# Tuning a minibinder against a PqqD family chaperone

The target is a Streptomyces PqqD family chaperone from lasso peptide biosynthesis: MTVKLRGHVSLAPTEDGVALLDEDSGDYWALNPTGAVVLRTLLDGGTPGEATRQIAQEYSVDAGTAQHDVEELVAALRRARLIETTPGGPQGDDPR

The starting minibinder has 84 residues: MKKSKSLLLQMEVIIGGKIYRGSIIVPNELEDDILEAMKEISELIHALVSSKNKHKPYLIRIYFDEDKEELIDVFELIKEKEKQ

Predicted structure:
Amino acid sequence: MTVKLRGHVSLAPTEDGVALLDEDSGDYWALNPTGAVVLRTLLDGGTPGEATRQIAQEYSVDAGTAQHDVEELVAALRRARLIETTPGGPQGDDPR
Amino acid sequence: MKKSKSLLLQMEVIIGGKIYRGSIIVPNELEDDILEAMKEISELIHALVSSKNKHKPYLIRIYFDEDKEELIDVFELIKEKEKQ
Repeated sequence: MTVKLRGHVSLAPTEDGVALLDEDSGDYWALNPTGAVVLRTLLDGGTPGEATRQIAQEYSVDAGTAQHDVEELVAALRRARLIETTPGGPQGDDPR
Repeated sequence: MKKSKSLLLQMEVIIGGKIYRGSIIVPNELEDDILEAMKEISELIHALVSSKNKHKPYLIRIYFDEDKEELIDVFELIKEKEKQ
């Protein structure tokens, strides 16, 4: 999975994480520190698995919980149209 | 001093696949600093949520959407500012 910000989204650091401004709608979005770690990992070319391991290690959370949290955040970011995702390799049309 | 005196901001906190909603009325005096007001509001929300959700990632959305009439008034105000 490859993750990129959509073209109308501006990103800026905040005291408590990251802000994303949707320049088309004027909506202001913010991620907490945990969410910022996930997004930064993915934008730097990391995988959801790498983000999961980093969250589990950094916040002392079990890997299963971290994996679900990462998956839910990615889904939320996609529904918000803040990111674009593309399969990083030959994966099915629908992920399993 | 009427409709241009207040802005209604909608707030959503998305955590664990659930959405929690609220709204706040801000004084029109903040229209030159509306992005800063949104930032300040998001920081207040982080302070309220983070004490119980340190490990969970979450997403905050702040936007204008009271109703169509209020939304139109707010957009017109923002557009006037951008032209200046």

The site centres on an exposed target strand, D27 to L31, whose backbone pairs with the binder's third strand. Target Y28 meets the binder's first helix, while target W29 and L31 form a hydrophobic patch beside a target helix. Binder loop 54–58 lies across target N32, T34 and D69.

Nothing here has been assayed: all structures and effects on binding are model predictions. Each round applies substitutions to the parent sequence, the best design so far.

## Round 1

Together, K39M, K54W and L59F are predicted to impair binding. Binder M39 loses contact with target Y28, and binder W54 loses a backbone hydrogen bond to target T34. The larger ring at binder position 59 reaches target L73 but gives up L77 and L82. Any of these losses could matter, and the parent sequence stays.

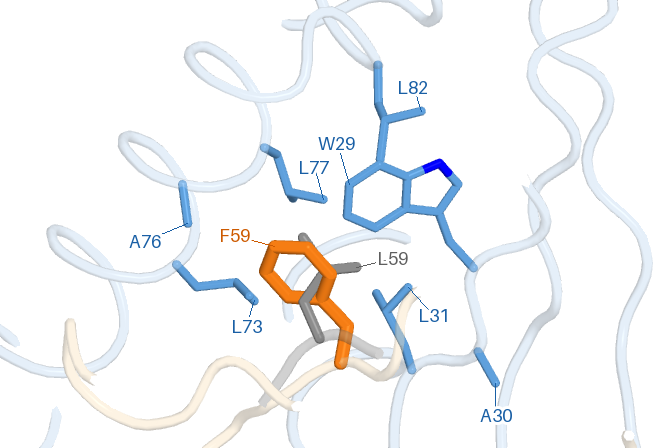
L59F near target W29, L31 and L73, with the old side chain gray, the new one orange and target residues blue. Dashes in these pictures mark polar contacts in a single prediction; the discussion ignores those that don't recur across predictions.

## Round 2

H46Q with P57D has a strongly negative predicted effect and is dropped. The model cannot place this binder reliably. In the parent sequence, H46 touches target D16 and N32, while P57 rests on target T34, D69 and L73. Replacing proline with aspartate may both loosen the loop and repel target D69.

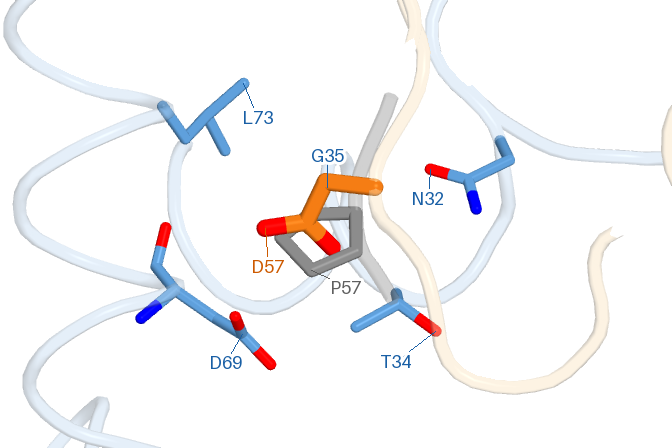
P57D with target T34, D69 and L73.

## Round 3

With G17F and R61Y, the design is far less likely to bind, by the model. No dependable complex emerges, and neither substitution is kept. Binder G17 only grazes target E72, but binder R61 forms a salt bridge with target D27 and lies against W29. Tyrosine cannot supply that charge, one possible cause.

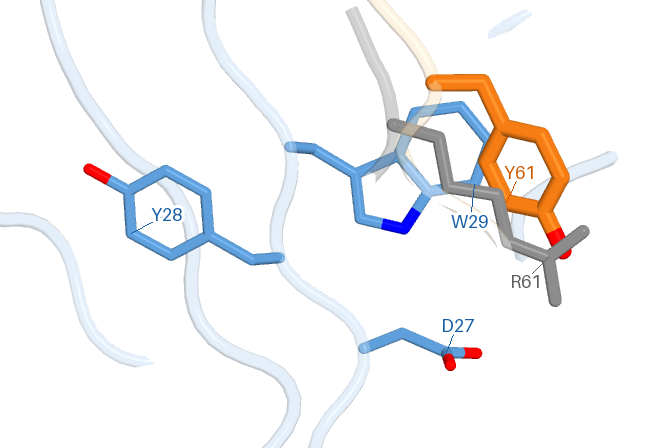
R61Y beside target D27, Y28 and W29.

## Round 4

H55Y and K79I are predicted to improve binding, and both enter the parent sequence. Binder H55 touches target Y59 and V61. Tyrosine keeps those contacts, adds target T34, I55 and D69, and makes a hydrogen bond to D69 and a backbone one to T34. Its longer, hydroxyl-tipped ring seems suited to this partly polar surface. Binder position 79 has no lasting contact before or after, so H55Y is the likelier contributor, though it is not isolated.

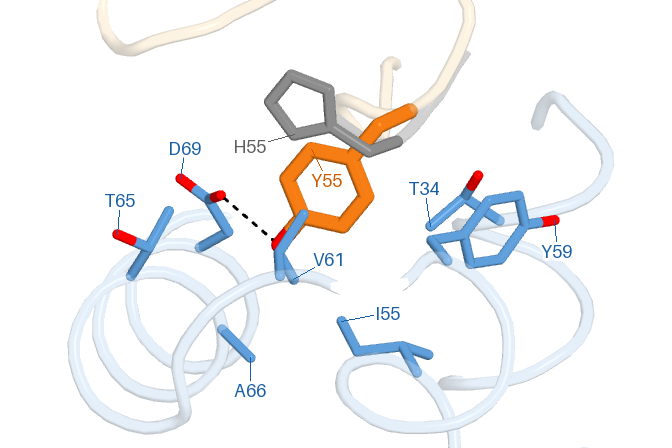
H55Y among target T34, I55, Y59, V61 and D69.

## Round 5

The modelled interaction gets stronger with H46R, K56I and I62F, which all carry forward. Binder R46 adds a salt bridge to target D16 and touches P33 in place of N32. Binder I56 trades a salt bridge with target D69 for packing, and binder F62 preserves the backbone pairing and packing with target Y28. The new charge pair is a plausible explanation, but the credit cannot be divided.

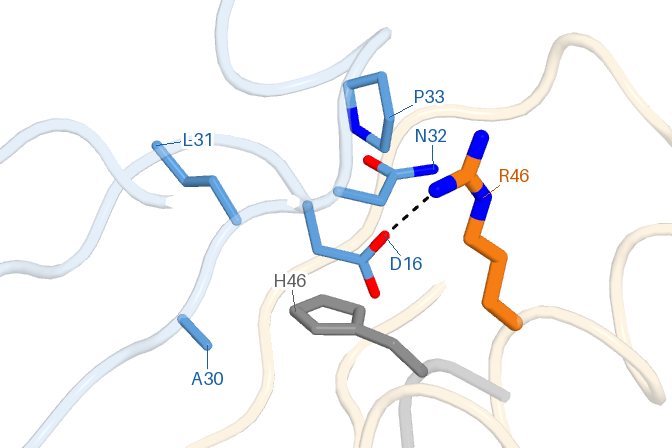
H46R near target D16, N32 and P33.

## Round 6

The variant carrying R61F and K68G underperforms badly in silico and is discarded. Its placement is uncertain, so only the old contacts offer clues. Phenylalanine cannot replace binder R61's salt bridge to target D27, and glycine removes the binder K68 side chain that meets target S25.

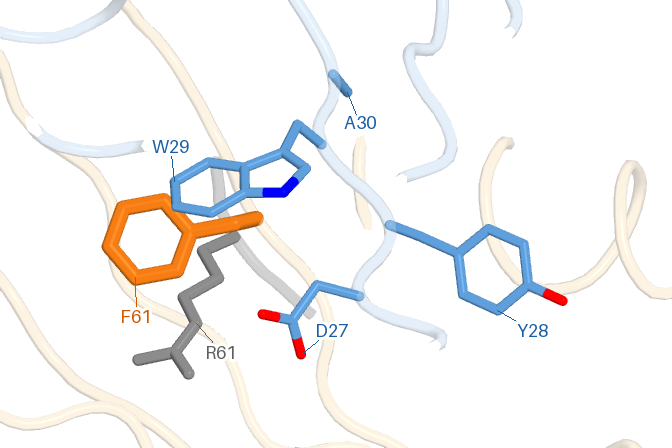
R61F alongside target D27 and W29.

## Round 7

L71E and F75M are predicted to impair binding severely, leaving the parent sequence unchanged. Both sit in the binder's second helix, where L71 touches target Y28 and F75 nestles among target S10, L11, A12, A19, L20, L21 and Y28. Neither replacement holds a contact. This largely hydrophobic face probably suits a broad ring and a leucine better than a flexible chain and an acid.

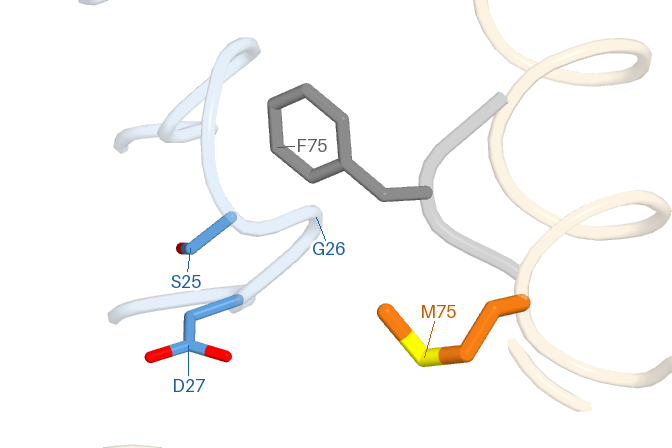
F75M, with the old binder laid onto the new pose, near target S25, G26 and D27.

## Round 8

Combining Y55H, F62L and F75I makes the modelled interaction much weaker, so none is retained. Binder L62 keeps the contacts with target Y28, but binder H55 loses the hydrogen bonds to target T34 and D69. Binder I75 disengages, suggesting that hydrophobicity alone is insufficient there. The salt bridge from binder R46 to target D16 also disappears.

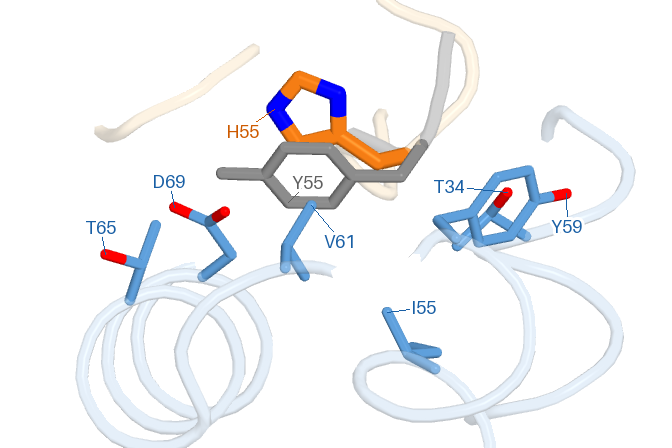
Y55H with target T34, Y59, V61 and D69.

## Round 9

For Y55G, Y58F and E82L, the predicted effect is sharply negative, and the parent sequence stands. Binder F58 keeps its bonds to target N32, and binder position 82 shifts from target P13 to A12. Glycine at binder position 55 only skims the surface that tyrosine covers, so the missing ring and hydrogen bonds are the likeliest cause.

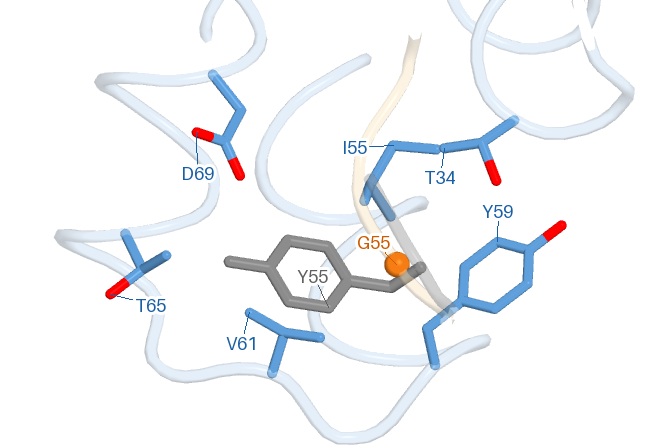
Y55G facing target T34, I55, Y59 and D69.

## Round 10

M38F and R46I leave the design much less likely to bind, by the model, and are set aside. Binder F38 still meets target Y28, whereas binder I46 loses target D16 and P33, salt bridge included. A short, nonpolar side chain appears poorly matched to this acidic spot.

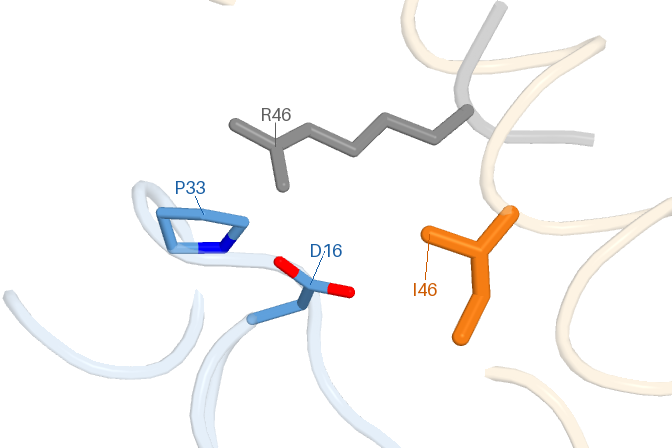
R46I beside target D16 and P33.

## Round 11

With I56L, L71F and F75S, the modelled interaction gets far weaker, and all three are dropped. Binder L56 keeps a backbone hydrogen bond to target N32 but leaves D69. Binder positions 71 and 75 both lose their hold on the target. Small, polar serine presumably cannot cover the surface that phenylalanine does.

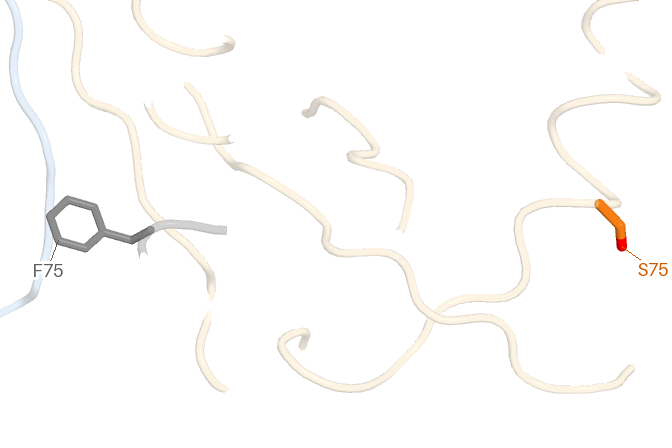
F75S, with the old binder laid onto the new pose and no target residue close enough to draw.

## Round 12

Y58I paired with R61H underperforms by a wide margin in silico and is not adopted. Binder I58 retains the contacts with target N32. Binder H61 still touches target W29 but replaces the D27 salt bridge with a hydrogen bond, and binder I14 loses target W29. The lost charge may matter, though these modest changes do not fully explain so large a drop.

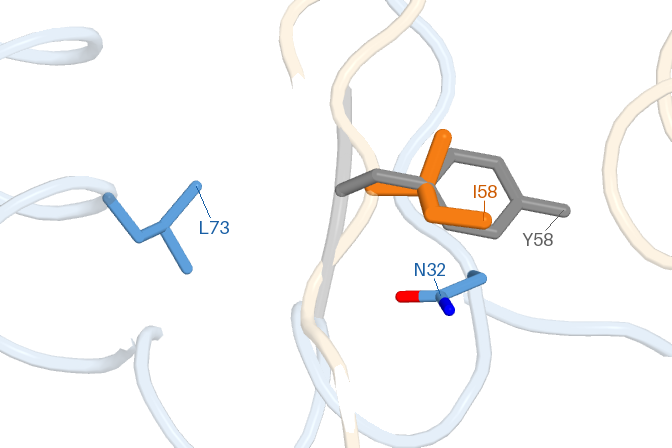
Y58I near target N32 and L73.

## Round 13

R61F and F75H are predicted to impair binding greatly, so the parent sequence remains. The model finds no trustworthy arrangement. The pair removes the charge facing target D27 and puts a polar ring where binder F75 meets target A19 and L21, and either could be responsible.

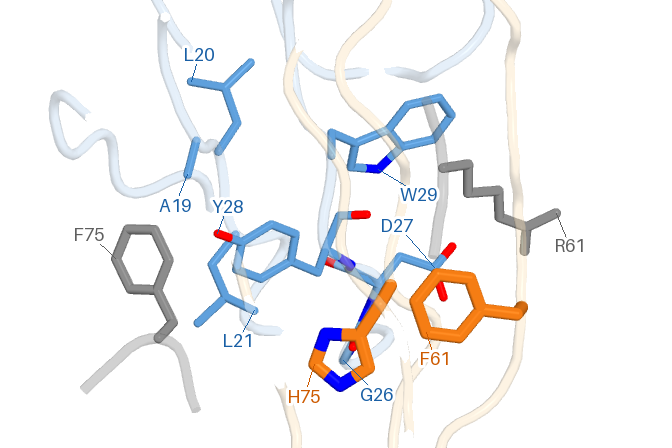
F75H and R61F, with the variant laid onto the earlier design's pose, near target A19, L21, D27, Y28 and W29.

## Round 14

The design with L59I and D73E outperforms the parent sequence in silico and replaces it. Binder I59 keeps target W29 and L31 and adds L73, while binder position 73 makes no persistent contact either way. Phenylalanine also reaches target L73 in round 1, so any benefit from isoleucine may lie in its compact, branched shape.

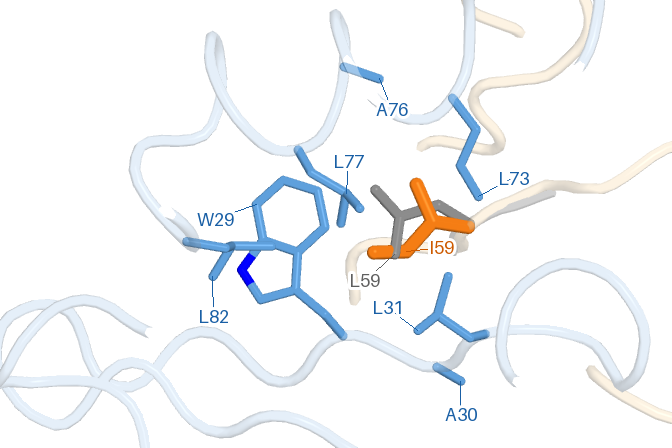
L59I among target W29, L31 and L73.

## Round 15

The predicted effect of R46Y, I59Y and F75Q is heavily negative, and none carries forward. No bound position is reliable enough to inspect. The substitutions remove the charge facing target D16, may crowd target W29 and L31, and offer a polar amide to the surface around target L21.

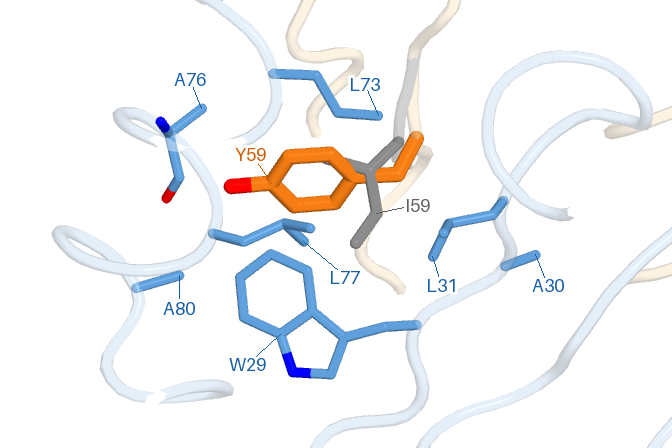
I59Y with target W29, L31, L73 and A76.

## Round 16

S42I and E76K make the design less likely to bind, by the model, and are not kept. Binder I42 settles against target A30, and binder K76 reaches target L21 and E23. Meanwhile, binder L71, I72 and F75 lose target Y28, L21 and S10, respectively. The added contacts may come at the cost of the second helix's fit.

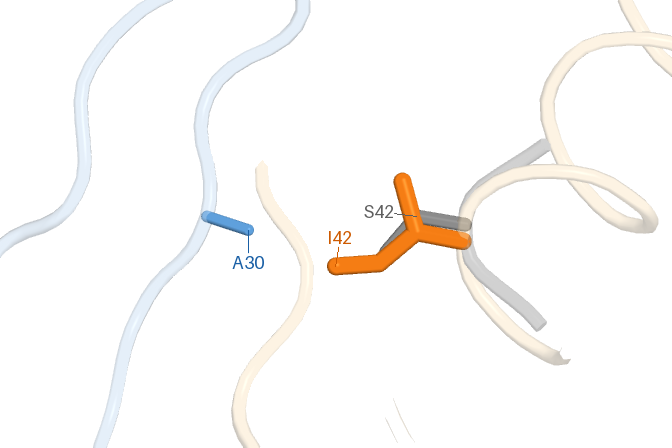
S42I next to target A30.

## The resulting design

The best design comes from round 14 and far outperforms the start in silico, with a confidently modelled interface. It carries H46R, H55Y, K56I, L59I, I62F, D73E and K79I: MKKSKSLLLQMEVIIGGKIYRGSIIVPNELEDDILEAMKEISELIRALVSSKNKYIPYIIRFYFDEDKEELIEVFELIIEKEKQ

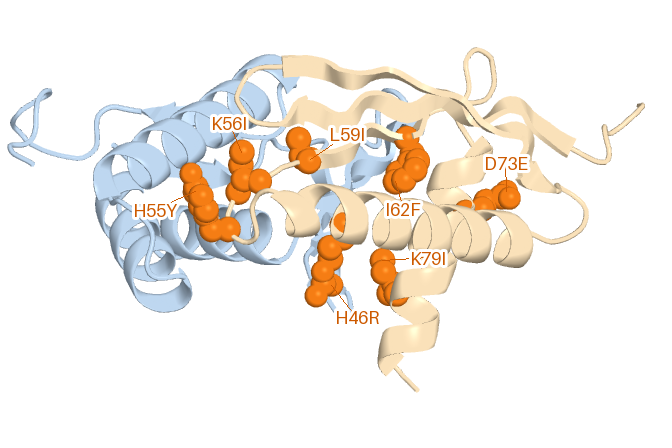
The whole final complex, with the target pale blue, the binder pale orange and side chains that differ from the start as orange spheres.

## What this target wants

The predictions favor a binder whose backbone, at positions 58, 60 and 62, pairs with target N32, A30 and Y28. Around that pairing, they favor arginines at binder positions 46 and 61, opposite target D16 and D27. Tyrosine suits binder position 55, where it covers target I55, Y59 and V61 and hydrogen-bonds to D69, with binder P57 packing nearby.

On the hydrophobic surfaces, the model prefers compact isoleucine at binder position 59, against target W29, L31 and L73. It prefers phenylalanine at binder position 75, against the target strands around A12, L21 and Y28, supported by binder L71 and I72.

Because every round changes several residues, these preferences are inferences. On the binder, the predictions argue against replacing either arginine, shrinking Y55, putting an acid at 57 or 71, placing an aromatic ring at 59, or exchanging F75 for an aliphatic or polar side chain.